Mutating a Minibinder Against an Endonuclease VII Domain-Containing Protein

The binder covers an arginine-rich surface on an endonuclease VII domain-containing protein from Actinomycetes, formed by the N-terminal helix, a central loop and the start of a later helix.

Target sequence: MTHHRAKRAATKAKSHARYVQNTYKLPPGMYPAILAAQGGRCYICQRASGRARMLAVDHDHSCCPGGESCGKCVRSLLCSPCNQLLGHLRDDVEALRRAVVVIRDKPAQAVINSLN

Starting minibinder, 93 residues: MSEKQKEFLQELKDIYDAIAQRKLNSLDYTVLADEIFDKYEEVLSDDALDVFEDLAEVLSYYNPFLMSDDALNEFLKKVSGKIDAIEYHIRQQ

All structures and outcomes here are computed predictions, untested by experiment. Each round mutates the binder's best version so far, the current lead, which is initially the starting design.

Round 1 tries D34V. Binder Asp34 hydrogen-bonds to the target loop's backbone from Ser49 through Ala52, and to the Ser49 side chain. For this variant, the predicted strength of binding shrinks. No reliable binding pose emerges, probably because valine's side chain cannot accept hydrogen bonds.

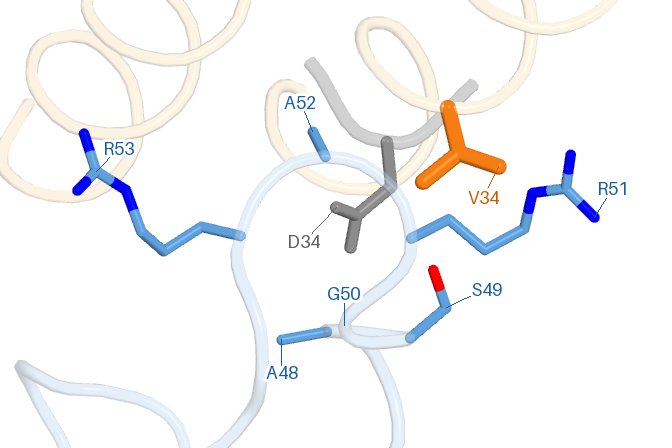
D34V beside target residues Ala48 to Arg53, with the old side chain gray, the new one orange and the target's residues blue. Here and below, any dashes link polar atoms that lie close in one sampled model; some don't hold up in repeat predictions, and the text doesn't count them.

Round 2 combines V31Q, D46E and E53D. Val31 rests against target Arg47 and Ala48, Asp46 engages target His4, Arg5 and Arg8, and Glu53 pairs with target Arg8 and Lys12. With these mutations, affinity is expected to decrease sharply. The binder's placement becomes uncertain. Both acids keep their charge, so reach may matter, although no mutation is isolated.

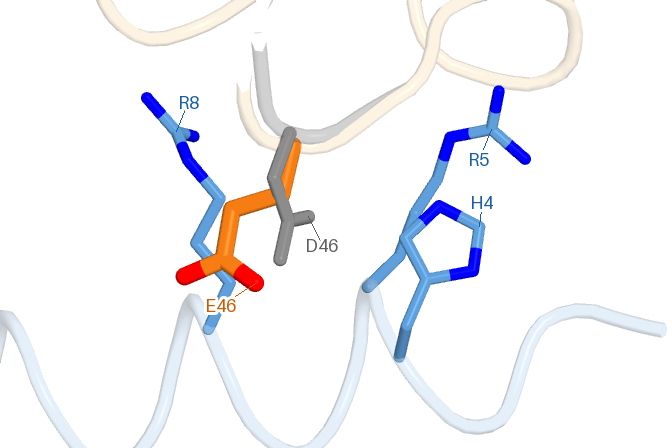
D46E with target His4, Arg5 and Arg8.

Round 3 introduces E41D, D50M and A56E. Glu41 forms a salt bridge with target Arg51, Asp50 pairs with target Arg8 and Lys12, and Ala56 grazes target Ala52 and Arg53. The modelled variant seems to bind much less strongly than the current lead. It has no dependable pose, and disrupted salt bridges are one plausible cause.

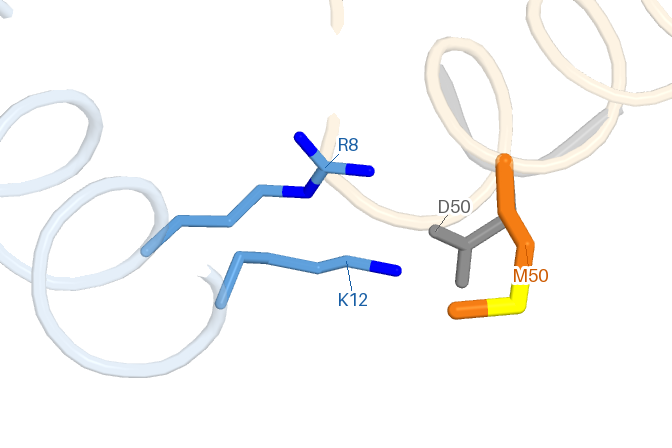
D50M laid onto the earlier pose, with target Arg8 and Lys12.

Round 4 tests D28N, at an aspartate paired with target Arg47. Basically, predicted binding stays level, and the lead is unchanged. Asn28 makes no lasting contact, which suggests that this salt bridge contributes little.

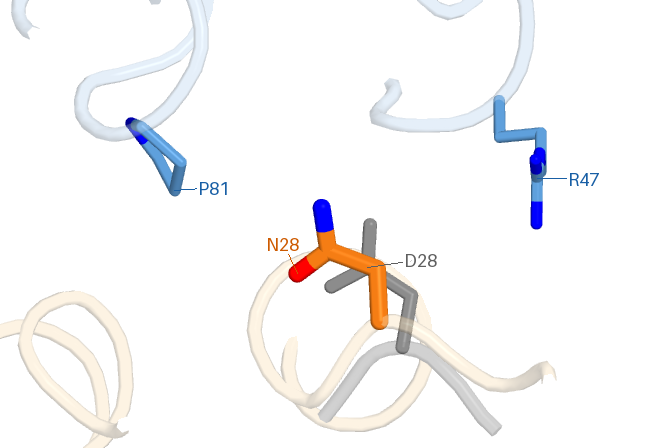
D28N with target Arg47 and Pro81.

Round 5 joins D28Y and D34W, replacing the aspartates that meet target Arg47 and the loop backbone, respectively. Computed binding strength shrinks greatly. The complex is left unresolved, perhaps because tryptophan is too bulky for the niche that Asp34 occupies.

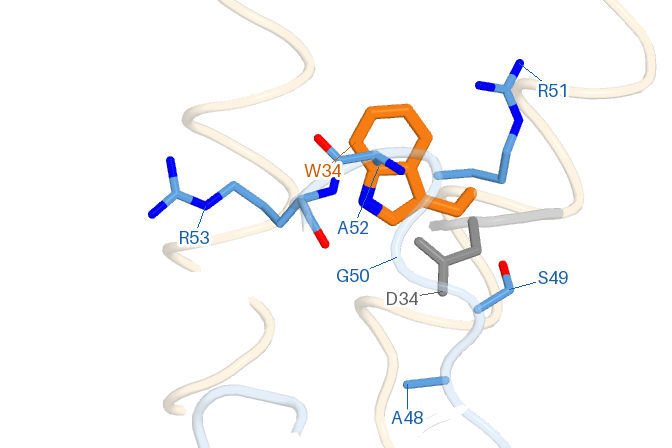
D34W laid onto the earlier pose, with target Ala48 to Arg53.

Round 6 applies D34N at the target loop and E53D opposite target Arg8 and Lys12. Affinity is predicted to decrease steeply, and no clear pose is found. Asparagine keeps roughly the shape of aspartate without its charge, while Asp53 has less reach; either could be responsible.

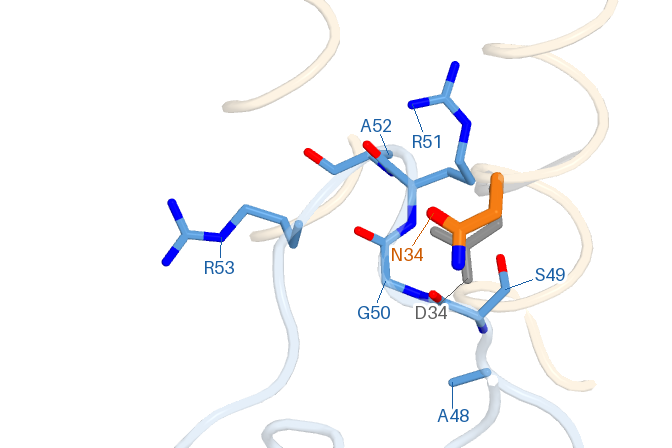
D34N laid onto the earlier pose, with target Ala48 to Arg53.

Round 7 couples D34E, again at the loop backbone, with F37W, where phenylalanine lies against target Arg51 and Ala52. In the prediction, this variant appears to bind less strongly than the current lead. Its contacts cannot be assigned, but two enlarged side chains may crowd the loop.

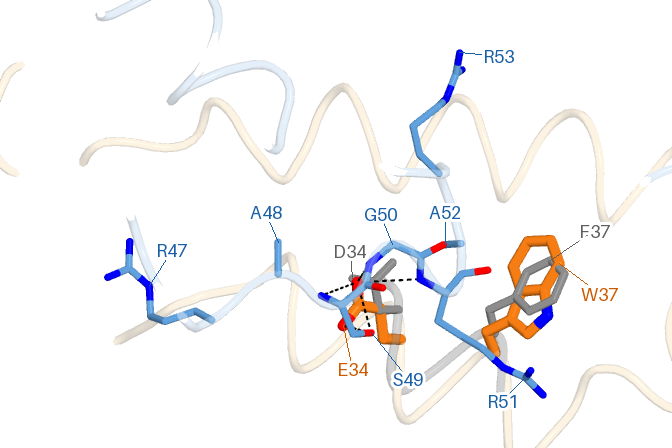
D34E and F37W with target Arg47 to Arg53.

Round 8 takes F37W alone, altering the ring against target Arg51 and Ala52. The mutation pushes predicted binding downward. No trustworthy pose results, and the larger indole may simply fit poorly here.

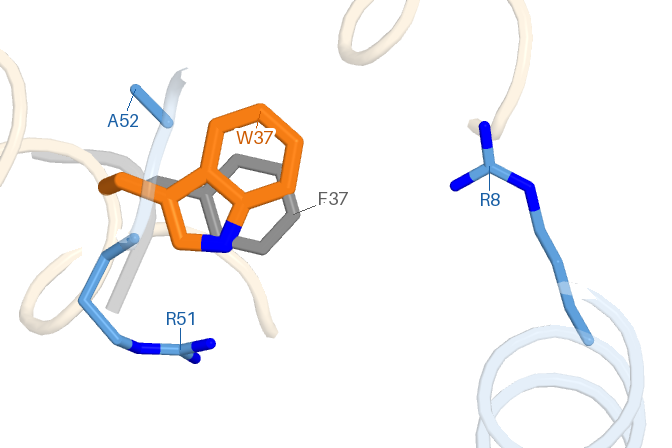
F37W with target Arg8, Arg51 and Ala52.

Round 9 replaces the loop-binding aspartate with a longer amide, D34Q. The modelled strength of binding shrinks, and the pose is uncertain. Glutamine can form hydrogen bonds, but the target's backbone NH groups probably prefer a compact, charged acceptor.

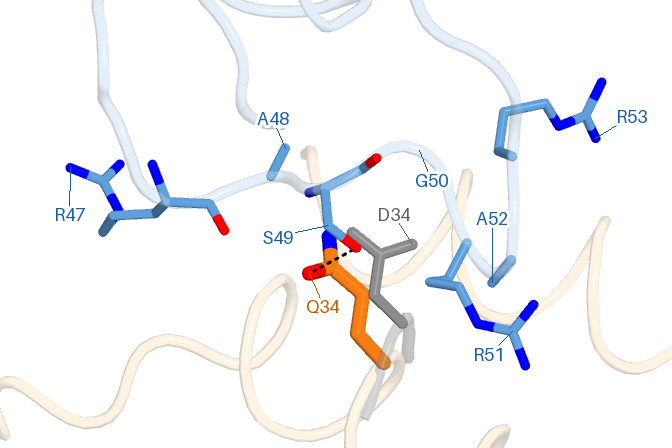
D34Q with target Arg47 to Arg53.

Round 10 isolates D28Y, at the partner of target Arg47. Affinity is expected to stay put, and the starting design remains the lead. Tyr28 leans on target Cys45 instead, so this position appears to tolerate quite different chemistries.

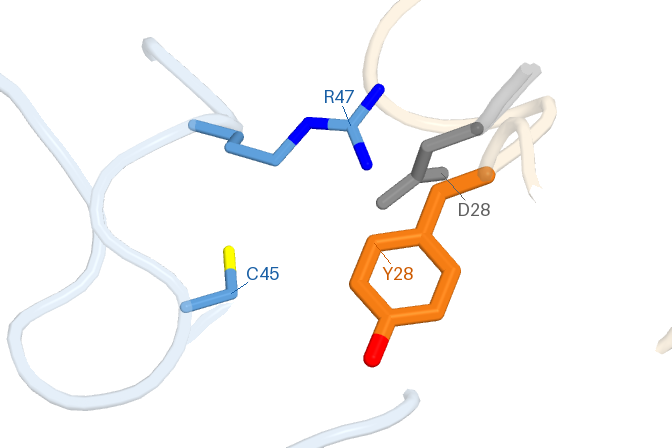
D28Y with target Cys45 and Arg47.

Round 11 makes E42Q and F65G, both in binder loops. Glu42 lies against target Arg5, while Phe65 has no stable contact. The variant seems, by prediction, to bind more strongly than the current lead, and replaces it. Gln42 only brushes target Thr2 and Arg5, and Gly65 has no steady partner, so the contacts do not explain the gain.

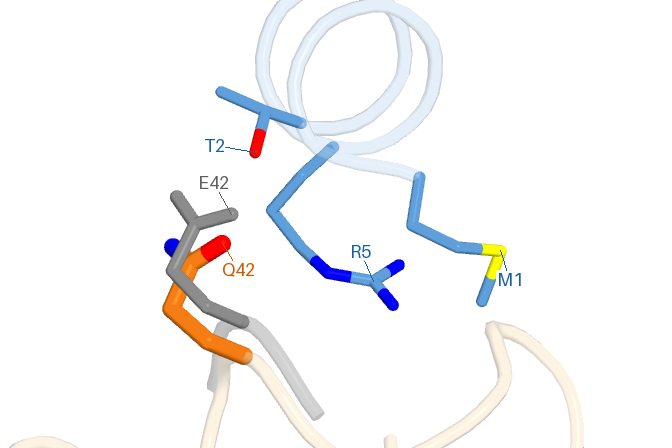
E42Q with target Met1, Thr2 and Arg5.

Round 12 tests D34E alone, lengthening the acid that holds the target loop. In essence, this pushes computed binding downward. Glu34 keeps hydrogen bonds to target Ser49 and Gly50 but loses those to the Arg51 and Ala52 backbone, suggesting that the extra methylene displaces the carboxylate. Binder Thr30, Gln42 and Asp54 gain contacts with target Ala48, Arg5 and Arg53, respectively, apparently without compensating.

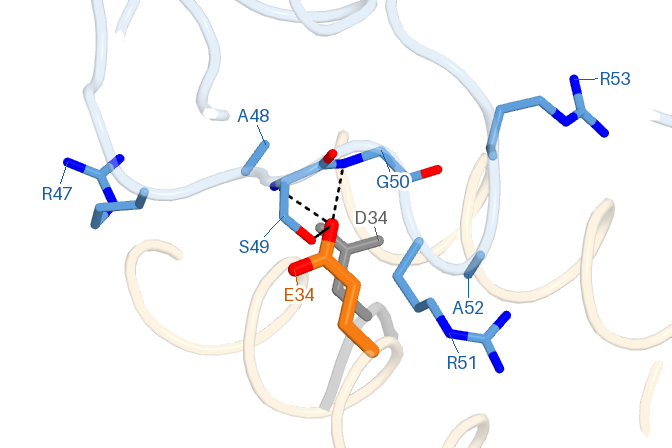
D34E with target Arg47 to Arg53.

Round 13 brings S26A, N63K and D84N, at positions lacking stable target contacts. The predicted strength of binding grows, and all three are carried forward. The new residues make no steady contact in this round either, leaving the improvement unexplained.

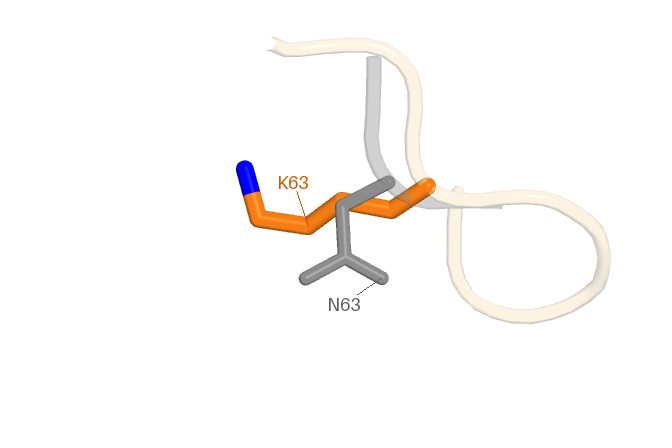
N63K, with no target residue close enough to be drawn.

Round 14 combines T30S, L44Y and E53G. Thr30 skims target Ala48, Cys79 and Pro81, the Leu44 backbone hydrogen-bonds to target Arg5, and Glu53 pairs with target Arg8 and Lys12. Affinity is expected to decrease greatly, and the binder cannot be placed reliably. Glycine removes a carboxylate and may loosen the helix, though the other mutations could contribute.

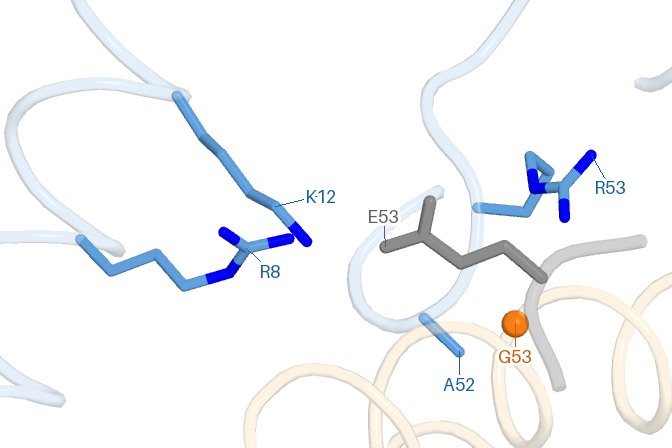
E53G with target Arg8, Lys12, Ala52 and Arg53.

Round 15 tries D54E, where aspartate just reaches target Arg53. The modelled variant seems to bind about as strongly as the current lead, which is retained. Glu54 finds no consistent partner, as might be expected at a peripheral position.

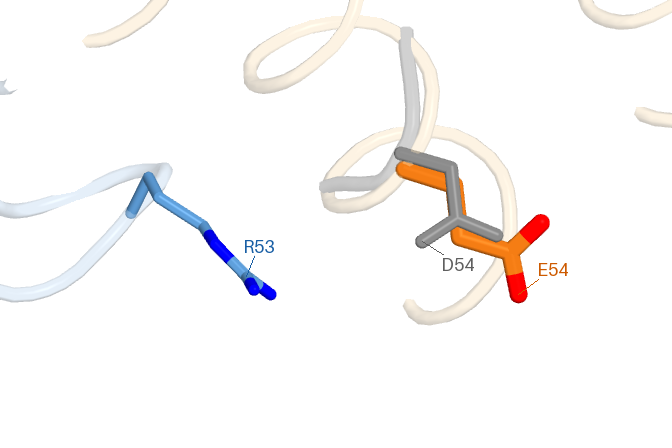
D54E with target Arg53.

Round 16 adds two acids, A33D and Q42D. Ala33 lightly touches target Ala52, and Gln42 now rests on target Arg5. Together, the mutations push predicted binding far downward. Asp33 still grazes target Ala52, while Asp42 only brushes target Met1. Binder Val31 loses target Ala48, although the Glu41 backbone gains a hydrogen bond to target Arg5. An unpaired charge beside Asp34 may be costly, as may the lost packing.

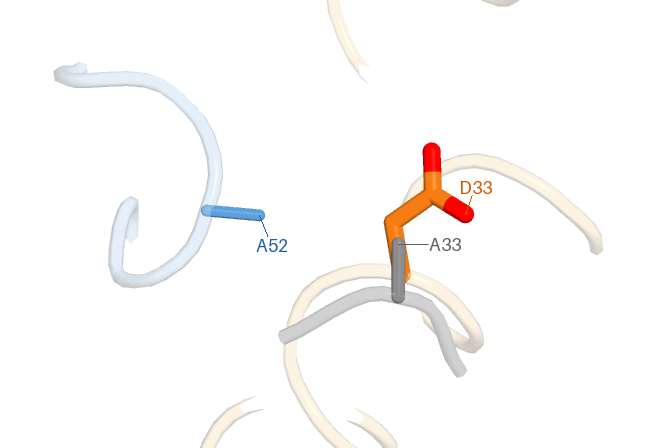
A33D with target Ala52.

Round 17 makes F37H, at the ring lying on target Arg51 and Ala52. For this variant, computed binding strength grows markedly, and it becomes the lead. His37 touches the same residues, so the contacts alone give no explanation. A smaller, more polar ring may suit these charged surroundings, consistent with the decline for tryptophan.

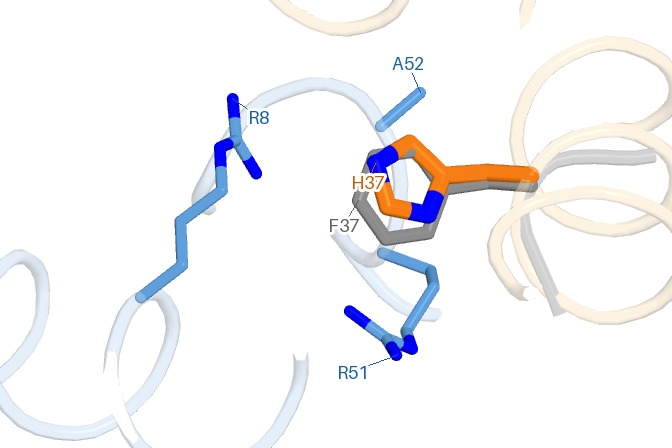
F37H with target Arg8, Arg51 and Ala52.

Round 18 introduces D34I, Q42L and E53D. On the target, Asp34 holds the loop backbone, Gln42 meets Arg5, and Glu53 pairs with Arg8 and Lys12. Affinity is predicted to decrease sharply, with no credible pose. Isoleucine, like valine, cannot replace aspartate's hydrogen bonds, but its share of the loss is unknown.

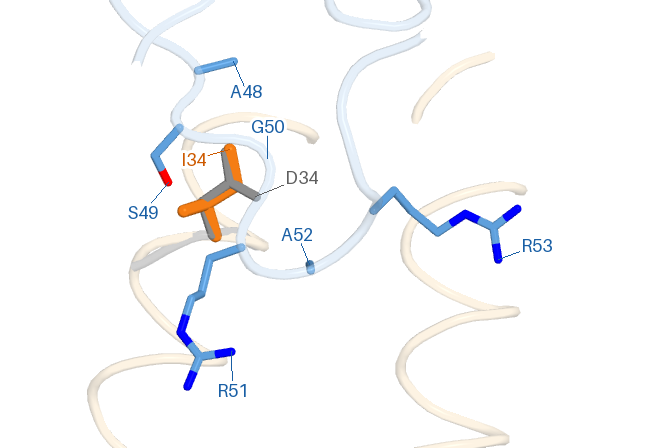
D34I laid onto the earlier pose, with target Ala48 to Arg53.

The best design is therefore that of round 17, carrying S26A, F37H, E42Q, N63K, F65G and D84N. Its interface is modelled with confidence, and it is predicted to bind far more strongly than the starting design. In this complex, binder Ala26 rests on target Pro81 and binder Lys63 hydrogen-bonds to target Gln84, contacts that were not steady when those mutations first appeared.

Final sequence: MSEKQKEFLQELKDIYDAIAQRKLNALDYTVLADEIHDKYEQVLSDDALDVFEDLAEVLSYYKPGLMSDDALNEFLKKVSGKINAIEYHIRQQ

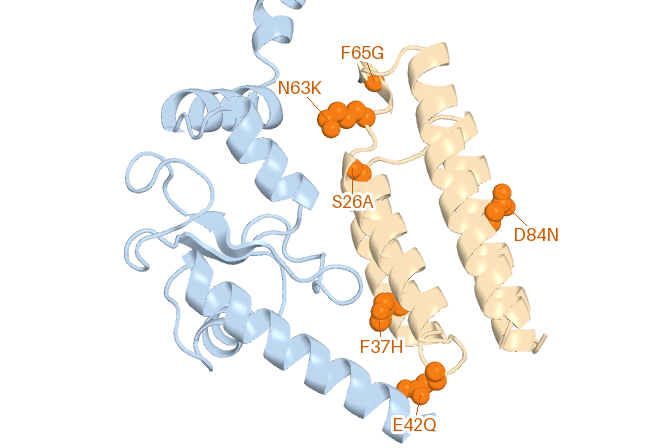
The final complex, with the target pale blue, the binder pale orange and side chains that differ from the start as orange spheres.

The predictions favor a binder that offers this basic surface precisely placed acids. The clearest preference is for aspartate at binder position 34, against the target backbone from Ser49 to Ala52: valine, glutamine and even glutamate each fare worse alone. Nearby, position 37 does best with histidine, ahead of phenylalanine, while tryptophan is disfavored.

The best design also keeps binder Asp38 and Glu41 at target Arg51, binder Glu57 at target Arg53, and binder Asp46, Asp50 and Glu53 along the target helix bearing Arg5, Arg8 and Lys12. None of these acids is tested alone, but every combination altering one is predicted to bind far more weakly. Binder Val31, Leu49, Ser60 and Tyr61 supply packing, whereas positions 28 and 54 tolerate the substitutions tried. The predictions support keeping E42Q with F65G, and S26A with N63K and D84N, as groups. They weigh against resizing or neutralizing the central acids, enlarging the ring at 37, and adding aspartates at 33 and 42 together, however positive the target surface is.